Biochemist: The target is a DUF5615 domain-containing protein: MFHHAVAERLRALGHDAVHVREIGLAATEDAVVASTARAERRAVVTENVADYAGERDVILVFVLKSHLPGGGAQSAALATALDRWAADNPDPYLGQHWPL

The starting antibody Fv is: VH: QVQLQQSGGGLVQPGGSMKIFCAASGFTFSDYIMDWVRQSPEKGLEWVAEILSEANDYETYYAESVKGRFTITRDDSKSRMSLQMNSLRAEDTGIYYCSGSHNLREYWGQGTTVTVSS VL: DIQLTQTPLSLPVSLGDQASISCRSSQSEYPDLIAHSIHWYLQKPGQSPKLLIYKLSNRYSGVPDRFSGSGSGTDFTLKISSVEAEDLGVYFCSQSFSDVTFGGGTKLEIK

Folding the sequences together gives this model.
Amino acid sequence: MFHHAVAERLRALGHDAVHVREIGLAATEDAVVASTARAERRAVVTENVADYAGERDVILVFVLKSHLPGGGAQSAALATALDRWAADNPDPYLGQHWPL
Amino acid sequence: QVQLQQSGGGLVQPGGSMKIFCAASGFTFSDYIMDWVRQSPEKGLEWVAEILSEANDYETYYAESVKGRFTITRDDSKSRMSLQMNSLRAEDTGIYYCSGSHNLREYWGQGTTVTVSS
Amino acid sequence: DIQLTQTPLSLPVSLGDQASISCRSSQSEYPDLIAHSIHWYLQKPGQSPKLLIYKLSNRYSGVPDRFSGSGSGTDFTLKISSVEAEDLGVYFCSQSFSDVTFGGGTKLEIK
């Protein structure tokens, strides 16, 4: 699970972004997170490919922490990657996306 | 009318302490990520510190050059951010700007001069 | 830290000239993300910096279309198609991919 600061950085960039911690889903199963995102027409951003790869009819955005700078820069770098992905994909298809 | 109004500053001896302030009006301060940026002739513009909103427990970040000496805080009920500066050095001399960001809006204060000199 | 190097340090112009200011990143890793995080500021005498271009090429609210930003890899450019008196001042590039850093500035001034 990514650091909760990422959602706030994305909101500063004008996105309607939330972290699961902010909506009471932090200790919730991945299927419930996916079904919530599906119902709200939201993308799920995660590094947990195995847990989400079977989810259908939802936008899945996979980012691996190992492909980002480490340490304190990671949340800013992730926000940049997602912002760029969103600019390139204003109407993303349902399915899996790899911004990096 | 959006405004970031800064106060504090002035002359301080090396090793001394000072607190500077940034007061916001005309926008929902509690939604904004808040930053301090300083400017000097020798180093130009230099990011100093950042504080996130209550949604992220007011998490703070510092440039390595000030870490351990400076403390950024905010009081959302007063729409105010502060920077406590301790163990001041000559290289901390400059104009300190506050800045806030949310939803593709970015606002800057007018700047406050801090001079660290014997 | 990502260092940003601006050239020239001073750019003398006549009103109506085209002006071009360069910014180069010290880091070659993540070139697309760094480019996406490049911003330009104008600081007029006695004022704070004001955001001019964000995310490489997007004009901030109220910025005239004579300003444009571009670049790729480690090399970024701000262009002013026809300089006006209100454009005079110091231009800074910045990056927000990691800890924010700024270029050293380019002073746009009258010949």

Structural biologist: Every structure and effect on binding here is a computed prediction, plausible perhaps, but unmeasured.

Biochemist: Numbering runs sequentially along each chain, with H: heavy, L: light and target residues unprefixed. H:I33 rests against E8 and R9, and H:H102 against R11. Which way does affinity move with H:I33G + H:H102F?

Structural biologist: Downward, in the prediction. The glycine backbone hydrogen-bonds to E8, the phenylalanine only grazes A12, and H:N103 loses its backbone bond to R11. Lost packing probably outweighs gains elsewhere at H4 and A73.

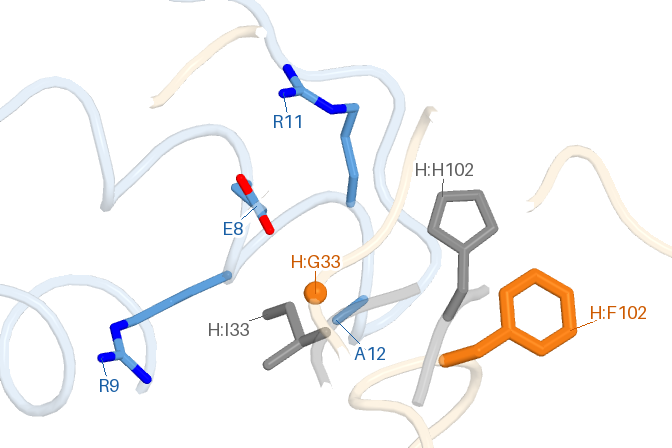
H:I33G + H:H102F, with old side chains gray, new ones orange, and target residues E8, R9, R11 and A12 blue. Here and below, any dashes link polar atoms that lie close in one sampled model; only those that persist from model to model count as bonds in the text.

Biochemist: H:L104 touches L13 and bonds backbone to backbone with A12, while L:K55 salt-bridges D83. Does H:L104Y + L:K55R improve binding, or is it a liability?

Structural biologist: It's a predicted liability. Those interactions survive, and the tyrosine adds contact with G14 and a hydrogen bond to the L13 backbone, so the contacts don't explain the decline.

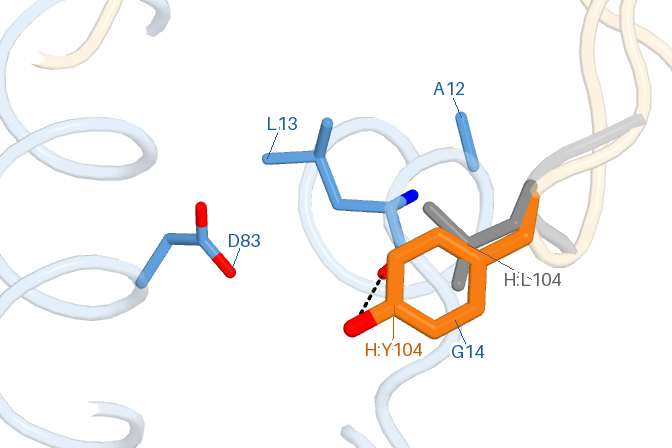
H:L104Y with target residues A12, L13, G14 and D83.

Biochemist: H:I33 meets E8 and R9, and H:D57 salt-bridges R21. L:H36 contacts T80, D83 and R84, and L:F97 covers P69, A77 and T80. What does H:I33R + H:D57L + L:H36Y + L:F97Y do to affinity?

Structural biologist: It sharply reduces predicted affinity, and the antibody cannot be placed reliably. Arginine near R9 and a missing partner for R21 are plausible causes, though neither is isolated.

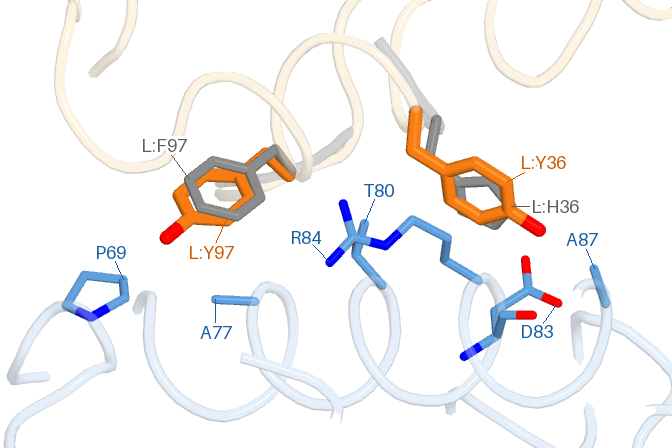
L:F97Y + L:H36Y with target residues P69, A77, T80, D83 and R84.

Biochemist: H:A55 only brushes R11, R21 and E22, as L:S98 does A73. Is the H:A55T + L:S98T mutant a stronger binder than the incumbent, still our starting design?

Structural biologist: Yes, it's predicted stronger and becomes the incumbent. H:T55 settles against E22, and L:T98 against P69 and A73, although L:H36 leaves T80. The slightly larger side chains may fill gaps, and either could be responsible.

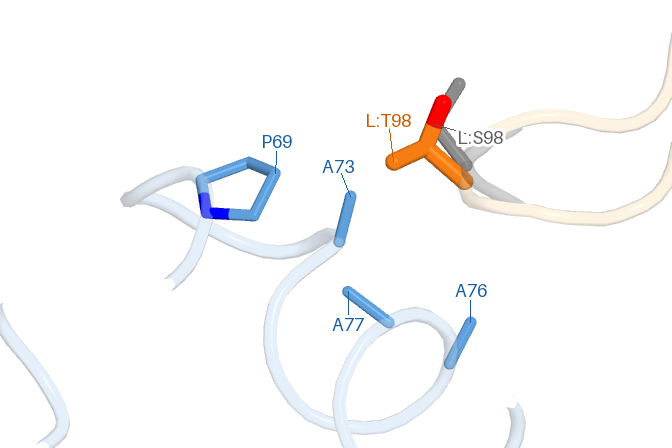
L:S98T with target residues P69, A73, A76 and A77.

Biochemist: L:Y30 hydrogen-bonds to the H67 backbone and lies against L68 and P69, while L:K55 pairs with D83. Where does affinity go with L:Y30T + L:K55W?

Structural biologist: Steeply downward, as modelled. The threonine makes no lasting contact, and the tryptophan touches L13 and T80 in place of the salt bridge. That packing probably cannot replace both the tyrosine's reach and the lysine's charge.

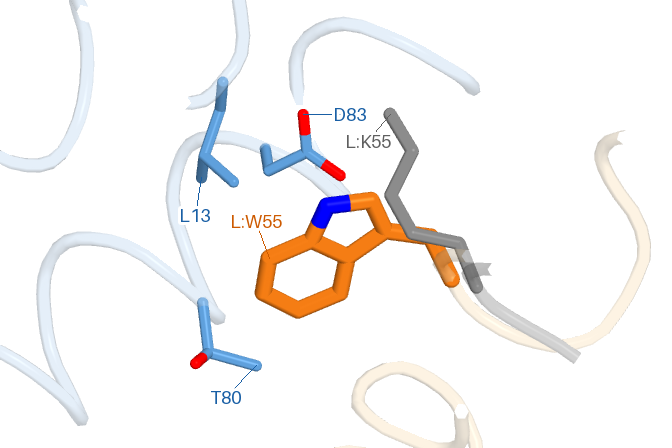
L:K55W with target residues L13, T80 and D83.

Biochemist: L:H36 hydrogen-bonds to D83 and the R84 backbone, and L:F97 spans P69, A77 and T80. Does L:H36Y + L:F97I help binding or hurt it?

Structural biologist: It's expected to hurt badly. The tyrosine merely leans on R84, and the isoleucine keeps A77 and T80 but misses P69. L:Y30 also loses its bond to H67. Despite some gains nearby, the histidine's hydrogen bonds and the packing around P69 seem hard to replace.

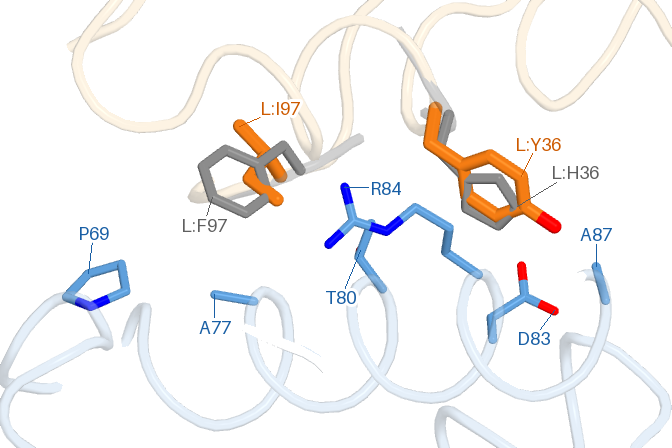
L:F97I + L:H36Y with target residues P69, A77, T80, D83 and R84.

Biochemist: H:S101 scarcely reaches A12, and L:P31 has no consistent target contact. A basic question, but what does H:S101V + L:P31S do to affinity?

Structural biologist: It raises computed affinity, so both substitutions carry forward. The valine nestles against A12, H:T55 gains a backbone hydrogen bond to R21, and L:S31 stays uninvolved. Nonpolar packing on alanine is a likely reason, though removing proline could matter indirectly.

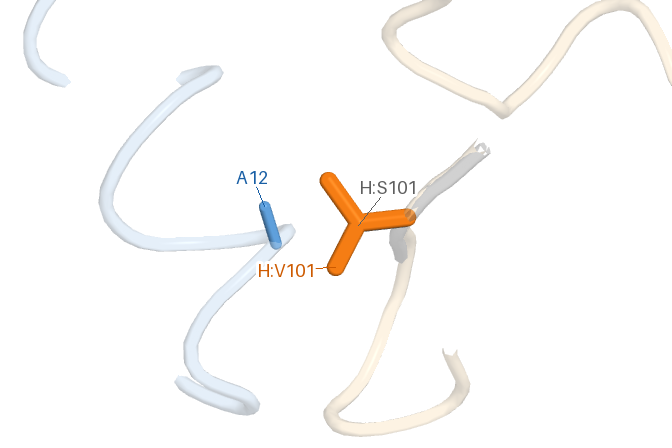
H:S101V with target residue A12.

Biochemist: H:L52 touches A5 and E8, H:V101 touches A12, and H:L104 engages A12 and L13. L:L33 sits against T80, A81 and R84. Does H:L52V + H:V101G + H:L104F + L:L33F bind more strongly than the incumbent?

Structural biologist: No, it's predicted far weaker, with no dependable bound arrangement. Shrinking some packing residues while enlarging others may spoil the fit to the target's helices.

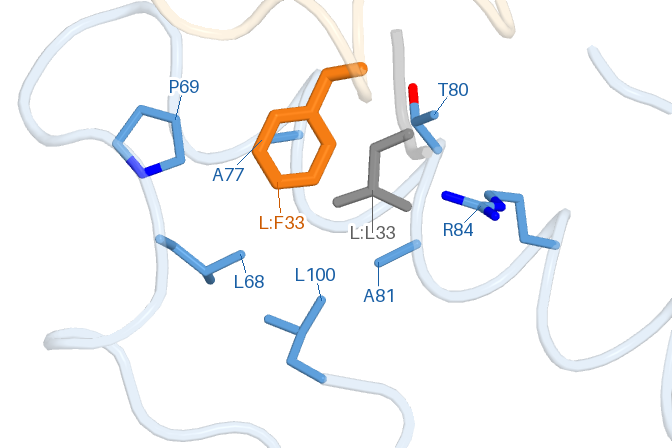
L:L33F with target residues including T80, A81 and R84.

Biochemist: H:S53 hydrogen-bonds to E8, and L:D32 salt-bridges R84. L:L33 contacts T80, A81 and R84, and L:H36 bonds to D83 and R84. Which direction does affinity take with H:S53N + L:D32T + L:L33P + L:H36F?

Structural biologist: Far downward, by prediction, and no convincing complex emerges. Light-chain CDR1 loses a charge and hydrogen-bonding groups while gaining a restrictive proline, which could undo its hold around R84.

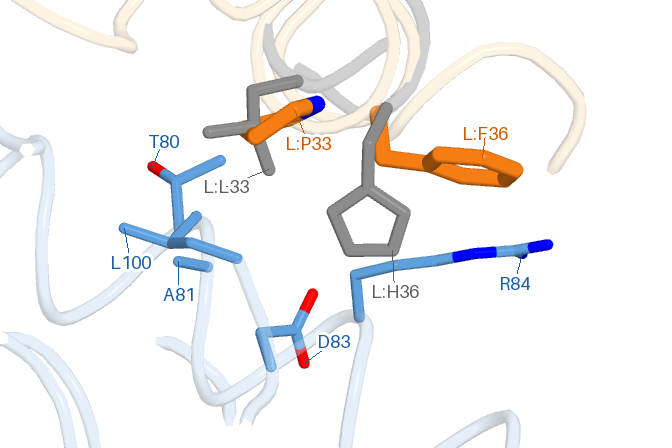
L:H36F + L:L33P with target residues T80, A81, D83 and R84.

Biochemist: H:D57 pairs with R21, H:V101 and H:L104 cover A12 and L13, and L:L33 meets T80, A81 and R84. Is H:D57S + H:V101A + H:L104M + L:L33I an improvement or a liability?

Structural biologist: A liability, as computed. Methionine and isoleucine preserve their predecessors' contacts, and hydrogen bonds to L13 and T80 appear elsewhere. However, the serine loses R21 and the alanine hardly reaches A12, which probably accounts for the drop.

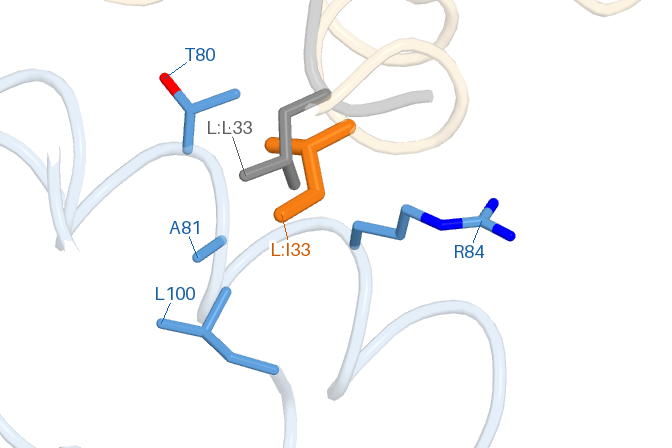
L:L33I with target residues T80, A81, R84 and L100.

Biochemist: H:D57 has that R21 salt bridge, and H:N103 bonds backbone to backbone with R11 and A12. What happens to affinity with H:D57W + H:N103L?

Structural biologist: Predicted affinity falls. The tryptophan lies against H4 and R21, while the leucine keeps the R11 bond and touches G14 but loses A12. H:T55 also lets go of R21, and H:H102 of R11. New packing apparently compensates poorly for the lost polar interactions.

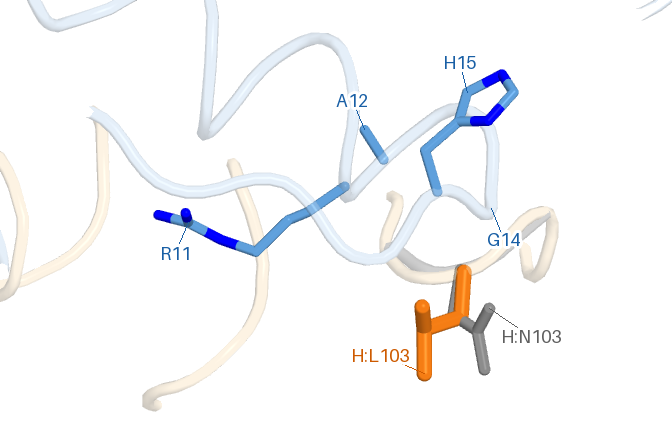
H:N103L with target residues R11, A12, G14 and H15.

Biochemist: H:S53 bonds to E8, H:T55 engages R21 and E22, H:D57 pairs with R21, and L:L33 rests on T80, A81 and R84. Is the H:S53L + H:T55I + H:D57N + L:L33G mutant stronger than the incumbent?

Structural biologist: No, it's modelled as much weaker, and its placement is uncertain. Removing a hydroxyl, a charge and a packing side chain together probably weakens several patches at once.

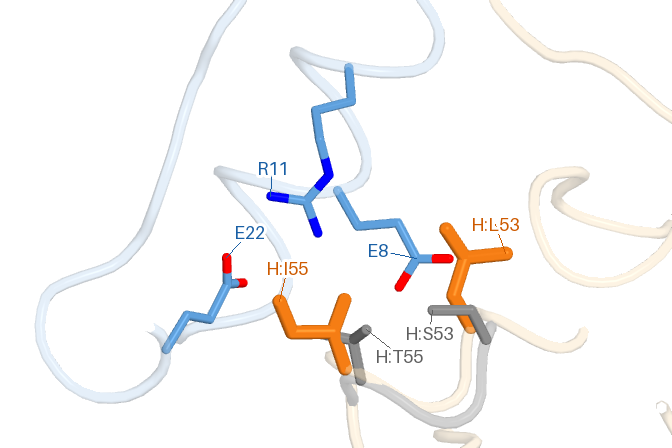
H:T55I + H:S53L, overlaid on the incumbent's pose, with target residues E8, R11 and E22.

Biochemist: H:E50 salt-bridges R9, and L:Y30 lies along H67, L68 and P69. Which way does H:E50R + L:Y30K move affinity?

Structural biologist: Sharply downward in the prediction, leaving no trustworthy geometry to inspect. Arginine may repel R9, and lysine lacks the ring that fitted against the target, but their effects can't be separated.

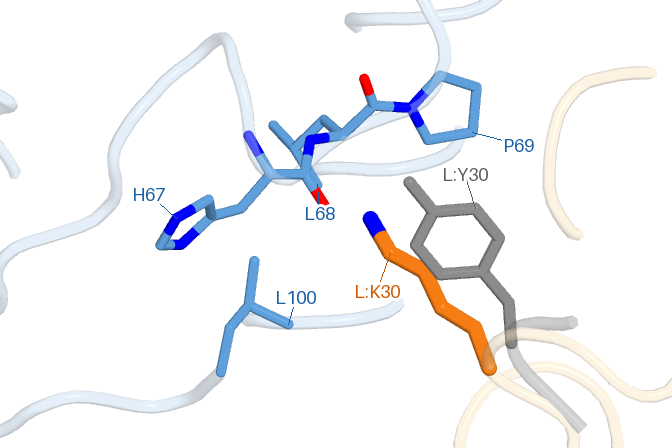
L:Y30K, overlaid on the incumbent's pose, with target residues H67, L68 and P69.

Biochemist: H:T55 contacts R21 and E22, and H:N56 hydrogen-bonds to H4 and E8. L:E29 and L:D99 have no persistent contacts. Does H:T55R + H:N56S + L:E29L + L:D99N improve binding or impair it?

Structural biologist: It improves predicted binding and becomes the incumbent. H:R55 salt-bridges E22 and lies against R11 despite their like charges. H:S56 bonds to E8 and, through its backbone, H4, while H:L52 loses E8. Neither new light-chain residue engages the target. The salt bridge may drive the gain, though removing two negative charges could contribute.

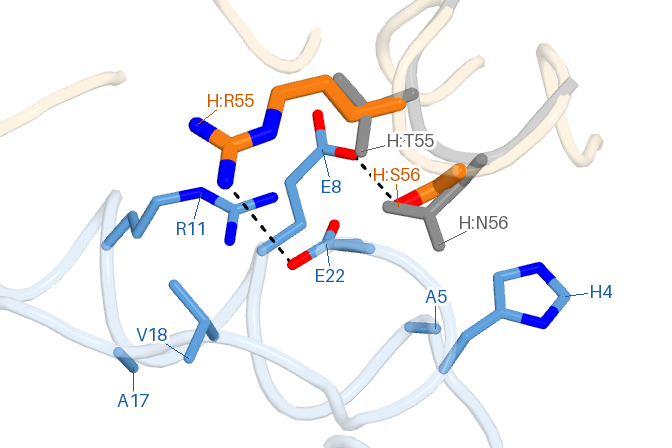
H:N56S + H:T55R with target residues including H4, E8, R11 and E22.

Biochemist: H:S53 and H:S56 both hydrogen-bond to E8, and the latter also to H4. What does H:S53Y + H:S56Q do to affinity?

Structural biologist: It greatly reduces expected affinity, with no clear binding mode. The larger side chains probably crowd the space around E8.

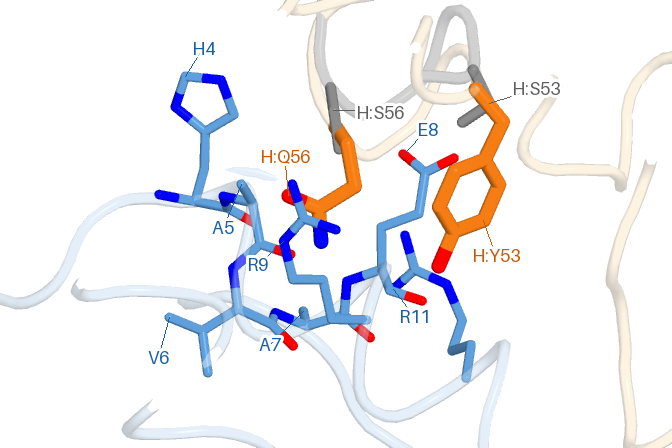
H:S56Q + H:S53Y, overlaid on the incumbent's pose, with target residues including H4, A5 and E8.

Biochemist: Which design is best overall?

Structural biologist: The one carrying H:A55R + H:N56S + H:S101V + L:E29L + L:P31S + L:S98T + L:D99N. It has a confidently modelled interface and is predicted to bind far better than the start: VH: QVQLQQSGGGLVQPGGSMKIFCAASGFTFSDYIMDWVRQSPEKGLEWVAEILSERSDYETYYAESVKGRFTITRDDSKSRMSLQMNSLRAEDTGIYYCSGVHNLREYWGQGTTVTVSS VL: DIQLTQTPLSLPVSLGDQASISCRSSQSLYSDLIAHSIHWYLQKPGQSPKLLIYKLSNRYSGVPDRFSGSGSGTDFTLKISSVEAEDLGVYFCSQSFTNVTFGGGTKLEIK

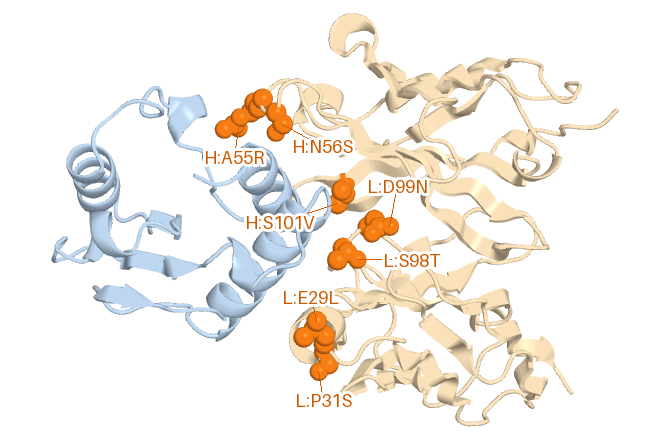
The final complex, with the target pale blue, the binder pale orange and side chains differing from the start as orange spheres.

Biochemist: So what does this target want from a binder?

Structural biologist: Every mutant combines substitutions, so individual preferences are inferences. The predictions favor complementary charges: acids at H:E50, H:D57 and L:D32 for R9, R21 and R84 respectively, and bases at H:R55 and L:K55 for E22 and D83. They also favor small hydrogen-bonding residues at H:S53 and H:S56 beside E8, and L:H36 against D83 and R84.

For packing, they favor aliphatic side chains at H:I33, H:L52, H:V101, H:L104 and L:L33 along the helices, rings at L:Y30 and L:F97 around P69, and L:T98 against A73. H:N103 and H:L104 supply backbone pairing around R11 and A12. The predictions argue against removing or reversing paired charges, crowding E8, trimming packing residues, or trading polar bonds for aromatic bulk.